Q: The target is GTP cyclohydrolase from Shimazuella: MFLAHLHYQRPFDVVQLHVEAHRSYLETLYASGKLIVSGPKMDKSGGIILFATTDRQEVEAIISKDPYYTLDLATYEVIEFNPVKYDAKFADLYL

The starting antibody Fv is: VH: EVKLVESGGGLVQPGGSLKLSCAASGITISDYSMSWVRQTPEKRLEWVAYINSEEGSTYYPDTVKGRFTISRDNAKNSLYLQMSSLRSEDTAMYYCARLSTSPNPTRDSDVWGAGTTVTVSS VL: DIQMTQSPSSLSASLGGKVTITCKASQDIKKVLAWYQHKPGKGPRLLIQYADTLAPDIPSRFTGSGSGRDYSFSISNLEPEDIAIYYCLQQYSPFTFGGGTQLEIK

The two are predicted to dock like this:
Amino acid sequence: MFLAHLHYQRPFDVVQLHVEAHRSYLETLYASGKLIVSGPKMDKSGGIILFATTDRQEVEAIISKDPYYTLDLATYEVIEFNPVKYDAKFADLYL
Amino acid sequence: EVKLVESGGGLVQPGGSLKLSCAASGITISDYSMSWVRQTPEKRLEWVAYINSEEGSTYYPDTVKGRFTISRDNAKNSLYLQMSSLRSEDTAMYYCARLSTSPNPTRDSDVWGAGTTVTVSS
Amino acid sequence: DIQMTQSPSSLSASLGGKVTITCKASQDIKKVLAWYQHKPGKGPRLLIQYADTLAPDIPSRFTGSGSGRDYSFSISNLEPEDIAIYYCLQQYSPFTFGGGTQLEIK
Repeated sequence: MFLAHLHYQRPFDVVQLHVEAHRSYLETLYASGKLIVSGPKMDKSGGIILFATTDRQEVEAIISKDPYYTLDLATYEVIEFNPVKYDAKFADLYL
Repeated sequence: EVKLVESGGGLVQPGGSLKLSCAASGITISDYSMSWVRQTPEKRLEWVAYINSEEGSTYYPDTVKGRFTISRDNAKNSLYLQMSSLRSEDTAMYYCARLSTSPNPTRDSDVWGAGTTVTVSS
Repeated sequence: DIQMTQSPSSLSASLGGKVTITCKASQDIKKVLAWYQHKPGKGPRLLIQYADTLAPDIPSRFTGSGSGRDYSFSISNLEPEDIAIYYCLQQYSPFTFGGGTQLEIK
């Protein structure tokens, strides 16, 4: 399972000029079943994206097309983890 | 039909204050980032205020920072520009606008009003 | 702030002709540049976004190109309705417009 931790590289008010483009891109990924949950960090330093896909190459391809990536507004730390425990309503995500 | 209608322009003395309004129809203002843009008598366009759709964070260029305040009233579906400490350089046609931020133009076109005139006369 | 230098400030051309307007940014704006048409009594009209992408319902005789700091906009097969002021807008950083170009048809 993959998580991306985004770190903003420009001031928050500059990054926010592109939030609609970023969100519009993410909506296409939710519609195709590629994302589970995403959102900004409460301290406004970055964001988190939890991926539904288990293919690292696909995760990297998704990131490479994000407006926050293409405009150099954020860097992405990709973390792979083994979801050994999860709530029953998320059972289909692991199978 | 998406429509933005500005009002509240007029003649004001230097140092005065004025509040512009923008009434929206066919669009829910709270769903979009909104801007005020002005055209000077010299025909220059300047982006003067911005409010974000997500957290309501704002931006102003240095030319108006501290003097202009953008706000919105979601219940009235309206955008505002409170202007204070007005100068002769603030004389312009003021437009309310939703500026497109999507790289895909299929749903997210620009919307502009016809403008309201502000004249700051010394 | 990113400065946009637009050229020329005015130009005159014949019906059916072609004109080209340029904008130069003070730094790389990663193609985040729009072109607008402005006529008296109306709000500006978006023609092109992201340097080269036509806005909805805009004729293909309007074209845009460029990258980095250097951008061009052209109108072919000029029509009387094209009399207007044209502006570039960078949207990469806090938004700034070019100085405008007045188009006349002779």

A: Every structure and outcome here is computed, so each verdict rests on a prediction rather than a measurement.

Q: Numbering each chain sequentially, does heavy p.Glu54Phe leave the binder's predicted affinity intact?

A: Predicted affinity actually increases. In CDR-H2, the glutamate forms a salt bridge with target Arg23. Phenylalanine gives that up but still lies against Arg23 and reaches target Pro40. Heavy Tyr50, Tyr59 and Thr101 also gain contacts. This patch seems to favor an aromatic surface over a charge pair, and the swap enters the running best.

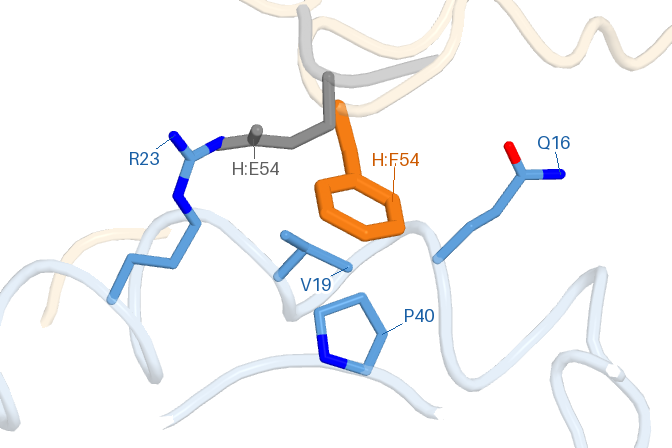
Heavy p.Glu54Phe, with the old side chain gray, the new one orange, and target Gln16, Val19, Arg23 and Pro40 blue. Each close-up shows one of several predicted models, with close polar atoms joined by dashes; the description keeps to bonds found in a majority of the models.

Q: Would a variant with heavy p.Tyr32Lys and p.Ser57Asn plus light p.Val32Ala and p.Pro94Ala be predicted to bind less well than the running best?

A: Yes, weaker binding is predicted. Light Val32 and Pro94 rest against target Leu71 and Leu17 respectively, which the alanines hardly reach, and light Phe95 loses Leu17 too. The heavy positions stay peripheral. Lost hydrophobic packing is a plausible cause, though no swap is isolated.

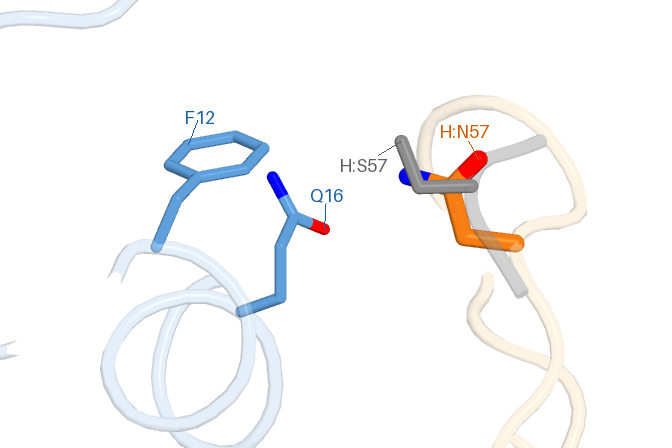
Heavy p.Ser57Asn with target Phe12 and Gln16.

Q: I need a binder at least as good as the running best. Does heavy p.Ser57Asp clear that bar?

A: No, it is predicted to fall short. The CDR-H2 serine only grazes target Phe12 and Gln16, while aspartate forms a salt bridge with target Lys44. However, heavy Trp47 comes off target Leu17, and heavy Asn52 and Ser53 lose hydrogen bonds to the target's Gln16 backbone and Glu20. Those losses may outweigh the new pairing.

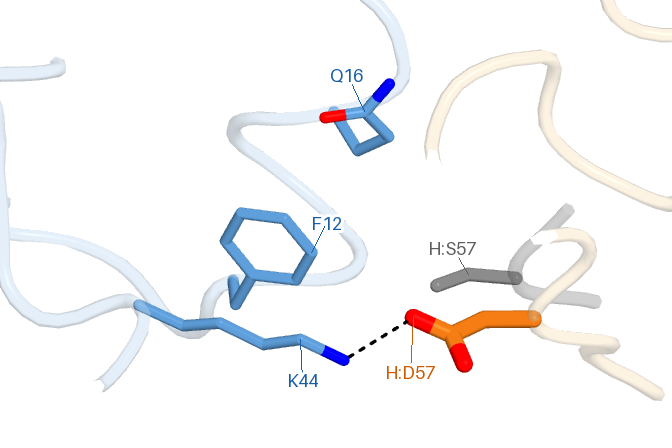
Heavy p.Ser57Asp with target Phe12, Gln16 and Lys44.

Q: Does computed affinity stay intact with heavy p.Tyr32Arg, p.Phe54Glu and p.Arg98Asn plus light p.Ser93Glu?

A: No, predicted affinity drops. Heavy position 54 loses its packing against target Arg23 and Pro40, and heavy 98, in CDR-H3, loses its salt bridge to target Glu20. Heavy 32 remains marginal. Light Glu93 pairs with target Arg10, apparently without compensating, but the swaps' separate effects are unknown.

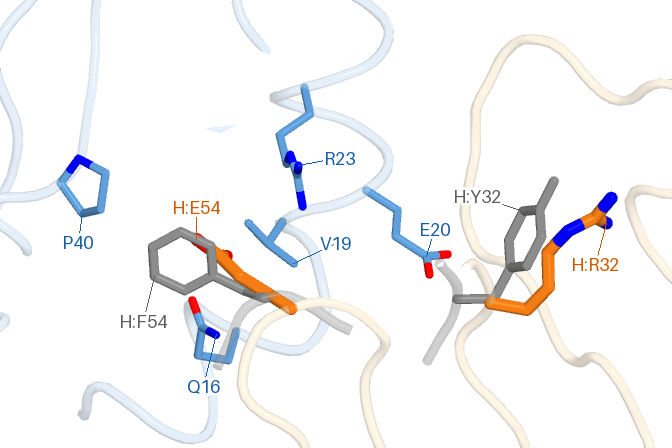
Heavy p.Phe54Glu and p.Tyr32Arg with target Gln16, Val19, Glu20, Arg23 and Pro40.

Q: Is heavy p.Asn52Glu expected to bind less well than the running best?

A: Yes, weaker binding is expected. This CDR-H2 asparagine hydrogen-bonds to the side chain and backbone of target Gln16. Glutamate, longer and lacking a side-chain donor, only brushes that residue and target Val19. Heavy Tyr50 and Trp47 lose contacts too, suggesting that the disturbance spreads.

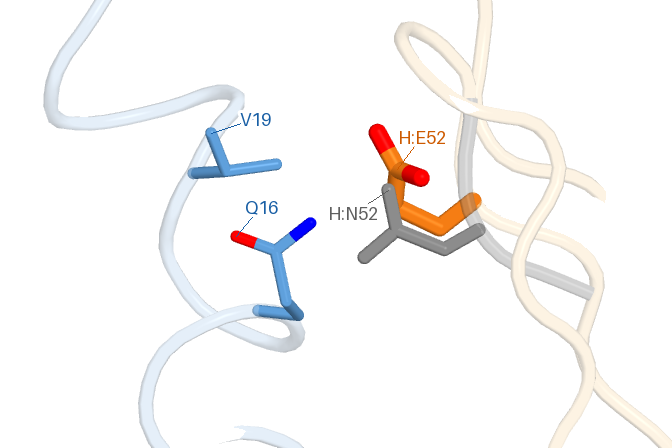
Heavy p.Asn52Glu with target Gln16 and Val19.

Q: Is light p.Tyr92Phe at least as good as the running best?

A: No, it falls far short in the predictions. The CDR-L3 tyrosine hydrogen-bonds to target Arg10 and the Leu71 backbone while nestling against target Leu71 and Leu73. Phenylalanine keeps only the backbone bond to target His18 and leans on Arg10 instead. Its neighbors gain contacts, but heavy Ser33 and Ser53 lose hydrogen bonds to target Glu20. The hydroxyl probably helps seat the ring.

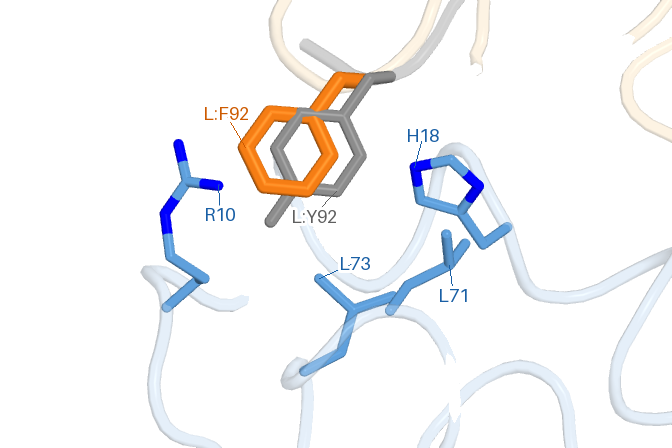
Light p.Tyr92Phe with target Arg10, His18, Leu71 and Leu73.

Q: Does light p.Tyr92Leu leave predicted affinity intact?

A: No, modelled affinity drops sharply. Leucine retains packing against target Leu71 and the backbone bond to target His18, but cannot make tyrosine's side-chain hydrogen bonds. Heavy Ser33, Asn52 and Ser53 also lose hydrogen bonds. Hydrophobic bulk alone seems insufficient here.

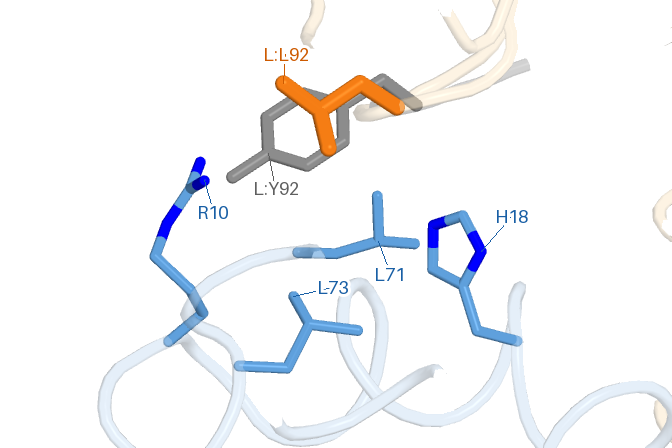
Light p.Tyr92Leu with target Arg10, His18, Leu71 and Leu73.

Q: Is weaker binding expected from heavy p.Arg98Pro, p.Ser102Leu and p.Pro103Asn together with light p.Tyr92Phe?

A: Yes, this variant is predicted to bind less well than the running best. Heavy Leu102 gains packing against target Glu20, but heavy 98 loses its salt bridge there, heavy 103 leaves target Ala21, and light 92 again lacks its hydroxyl bonds. No single swap can be blamed, and it is unclear why the drop is milder than with light p.Tyr92Phe alone.

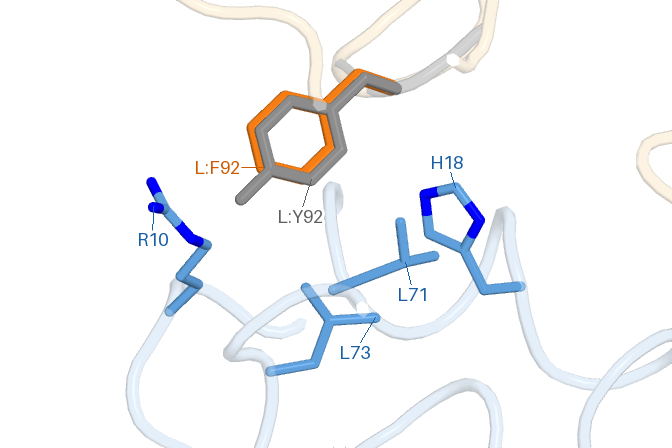
Light p.Tyr92Phe with target Arg10, His18, Leu71 and Leu73.

Q: Does heavy p.Asn52Leu clear the bar set by the running best?

A: No, its computed binding falls short. Leucine settles against target Gln16 and Val19 but forfeits asparagine's hydrogen bonds. Heavy Tyr50 and Trp47 again lose contacts, although heavy Glu55 gains a salt bridge to target Arg23. Together with the glutamate round, this suggests that the site prefers a compact amide.

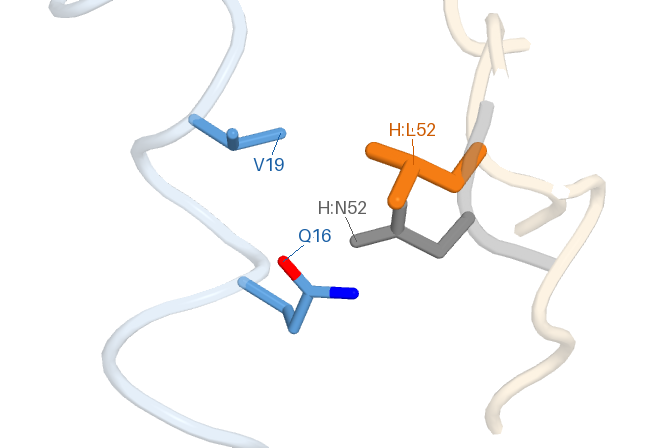
Heavy p.Asn52Leu with target Gln16 and Val19.

Q: Is modelled affinity intact after heavy p.Glu55Phe?

A: No, predicted affinity drops steeply. This CDR-H2 position trades a salt bridge with target Lys44 for packing against target Phe12 and Pro40. Leaving that lysine without an acidic partner probably costs more than the ring returns, even though the same swap helps next door.

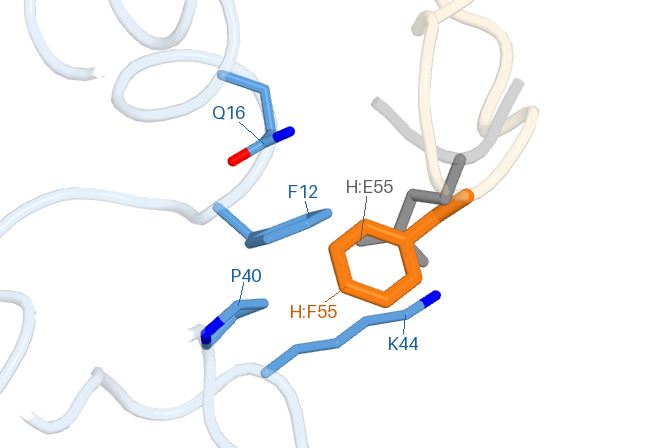
Heavy p.Glu55Phe with target Phe12, Gln16, Pro40 and Lys44.

Q: Would heavy p.Pro103Lys be expected to bind less well than the running best?

A: Yes, weaker binding is expected. The CDR-H3 proline sits against Ala21 on a target helix, whereas lysine only skims target Thr70. Light Lys30 also loses its packing with target Leu71. A compact, rigid residue may suit this spot better than a long, flexible one.

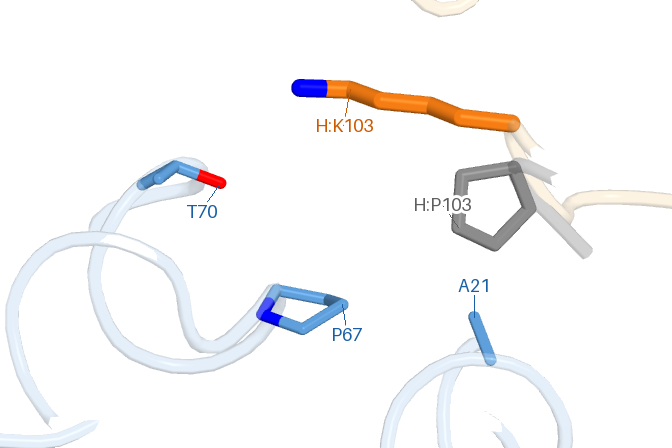
Heavy p.Pro103Lys with target Ala21, Pro67 and Thr70.

Q: I need to match the running best at least. Does heavy p.Ser102Asp manage that?

A: Yes, and it is predicted to surpass it. Serine hardly reaches target Ala21 and Ser24, while aspartate hydrogen-bonds to Ser24, plausibly because its acceptor oxygens extend farther from CDR-H3. Light Gln91 gains a backbone bond to target His18, though light Lys30 slips off target Leu71. The swap joins the running best.

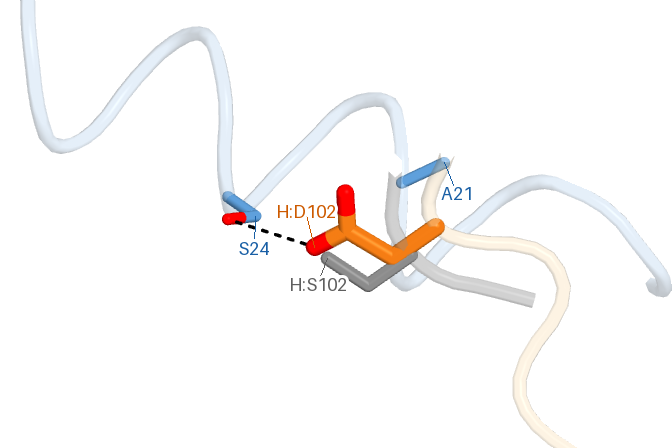
Heavy p.Ser102Asp with target Ala21 and Ser24.

Q: Do heavy p.Tyr32Lys, p.Ser57Asp, p.Thr58Asn and p.Pro105Leu together leave predicted affinity intact?

A: Computed affinity actually rises, and all four are carried forward. Heavy Asp57 replaces serine's glancing contacts with packing against target Phe12 and a backbone hydrogen bond to target Gln16. It also takes over the target Lys44 salt bridge from heavy Glu55, despite the like charge of target Asp13 nearby. Heavy Lys32 only grazes target Glu20, heavy Asn58 and Leu105 make no lasting contact, and light Lys30 regains target Leu71. Since heavy p.Ser57Asp alone does worse in an earlier background, context appears to matter, and no swap earns sole credit.

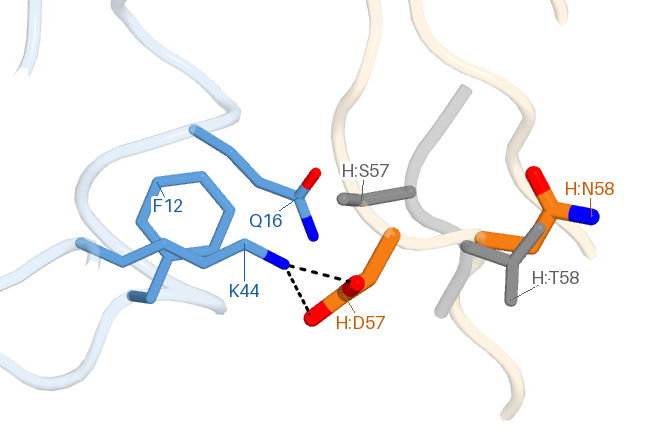
Heavy p.Ser57Asp and p.Thr58Asn with target Phe12, Gln16 and Lys44.

Q: Is heavy p.Tyr50Lys predicted to bind less well than this running best?

A: Yes, much weaker binding is predicted. The CDR-H2 tyrosine covers target Gln16 and Leu17, and lysine keeps only Leu17. Heavy Phe54 and Asp57 also come away from target Phe12, so the broad ring may support the surrounding loop's fit.

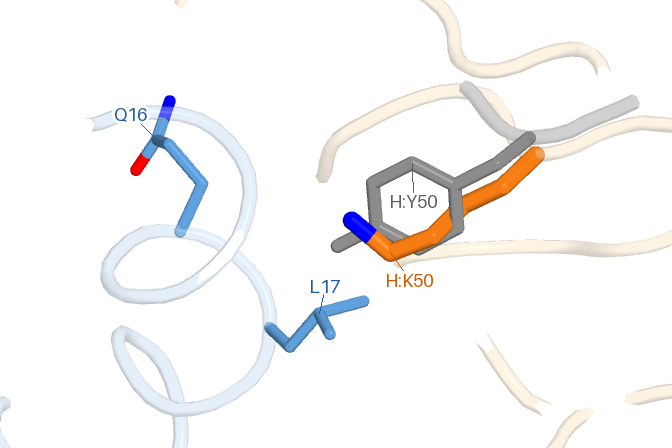
Heavy p.Tyr50Lys with target Gln16 and Leu17.

Q: Does heavy p.Arg107Asp meet the standard of the running best?

A: Yes, it roughly matches it in the predictions. Neither residue at this CDR-H3 position holds a steady target contact, which may be why reversing the charge matters so little. Heavy Asn52 gains packing against target Gln16, but without a clear improvement the swap is not kept.

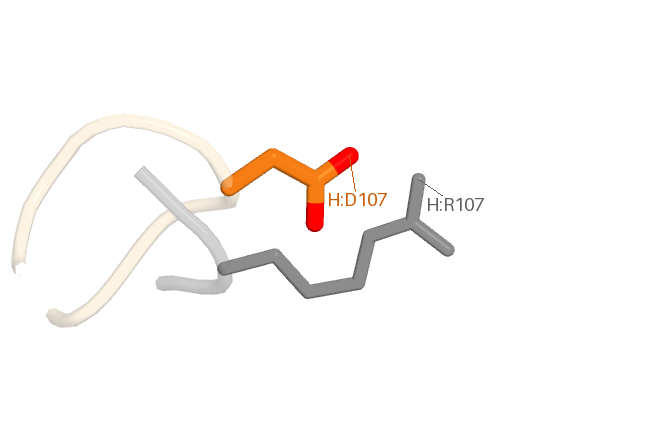
Heavy p.Arg107Asp, with no target residue close enough to be drawn.

Q: Which design is best overall?

A: The one with heavy p.Tyr32Lys, p.Glu54Phe, p.Ser57Asp, p.Thr58Asn, p.Ser102Asp and p.Pro105Leu, and an unchanged light chain. It is predicted to bind far better than the start, with a confidently modelled interface: VH: EVKLVESGGGLVQPGGSLKLSCAASGITISDKSMSWVRQTPEKRLEWVAYINSFEGDNYYPDTVKGRFTISRDNAKNSLYLQMSSLRSEDTAMYYCARLSTDPNLTRDSDVWGAGTTVTVSS VL: DIQMTQSPSSLSASLGGKVTITCKASQDIKKVLAWYQHKPGKGPRLLIQYADTLAPDIPSRFTGSGSGRDYSFSISNLEPEDIAIYYCLQQYSPFTFGGGTQLEIK

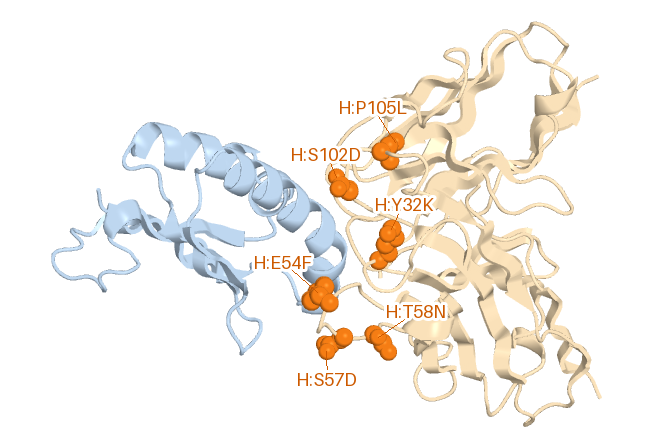
The whole final complex, with the target pale blue, the binder pale orange and side chains that differ from the start as orange spheres.

Q: What does this target want from a binder?

A: The predictions favor a mix of packing and hydrogen bonding along the target's helical stretch from Phe12 to Ser24. That means aromatic rings at heavy 50 and 54, asparagine at heavy 52 for target Gln16, and aspartate at heavy 102 for target Ser24. Heavy Trp47 and light Pro94 and Phe95 surround target Leu17, while heavy Ser33, Ser53 and Arg98 hold target Glu20, although none of these is tested alone.

They also favor tyrosine at light 92, whose ring and hydroxyl engage target Leu71, and an acidic partner for target Lys44, at heavy 55 or, in a suitable background, heavy 57. They argue against lysine at heavy 50 or 103, and against trading the polar contacts of heavy 52, heavy 55 or light 92 for hydrophobic bulk.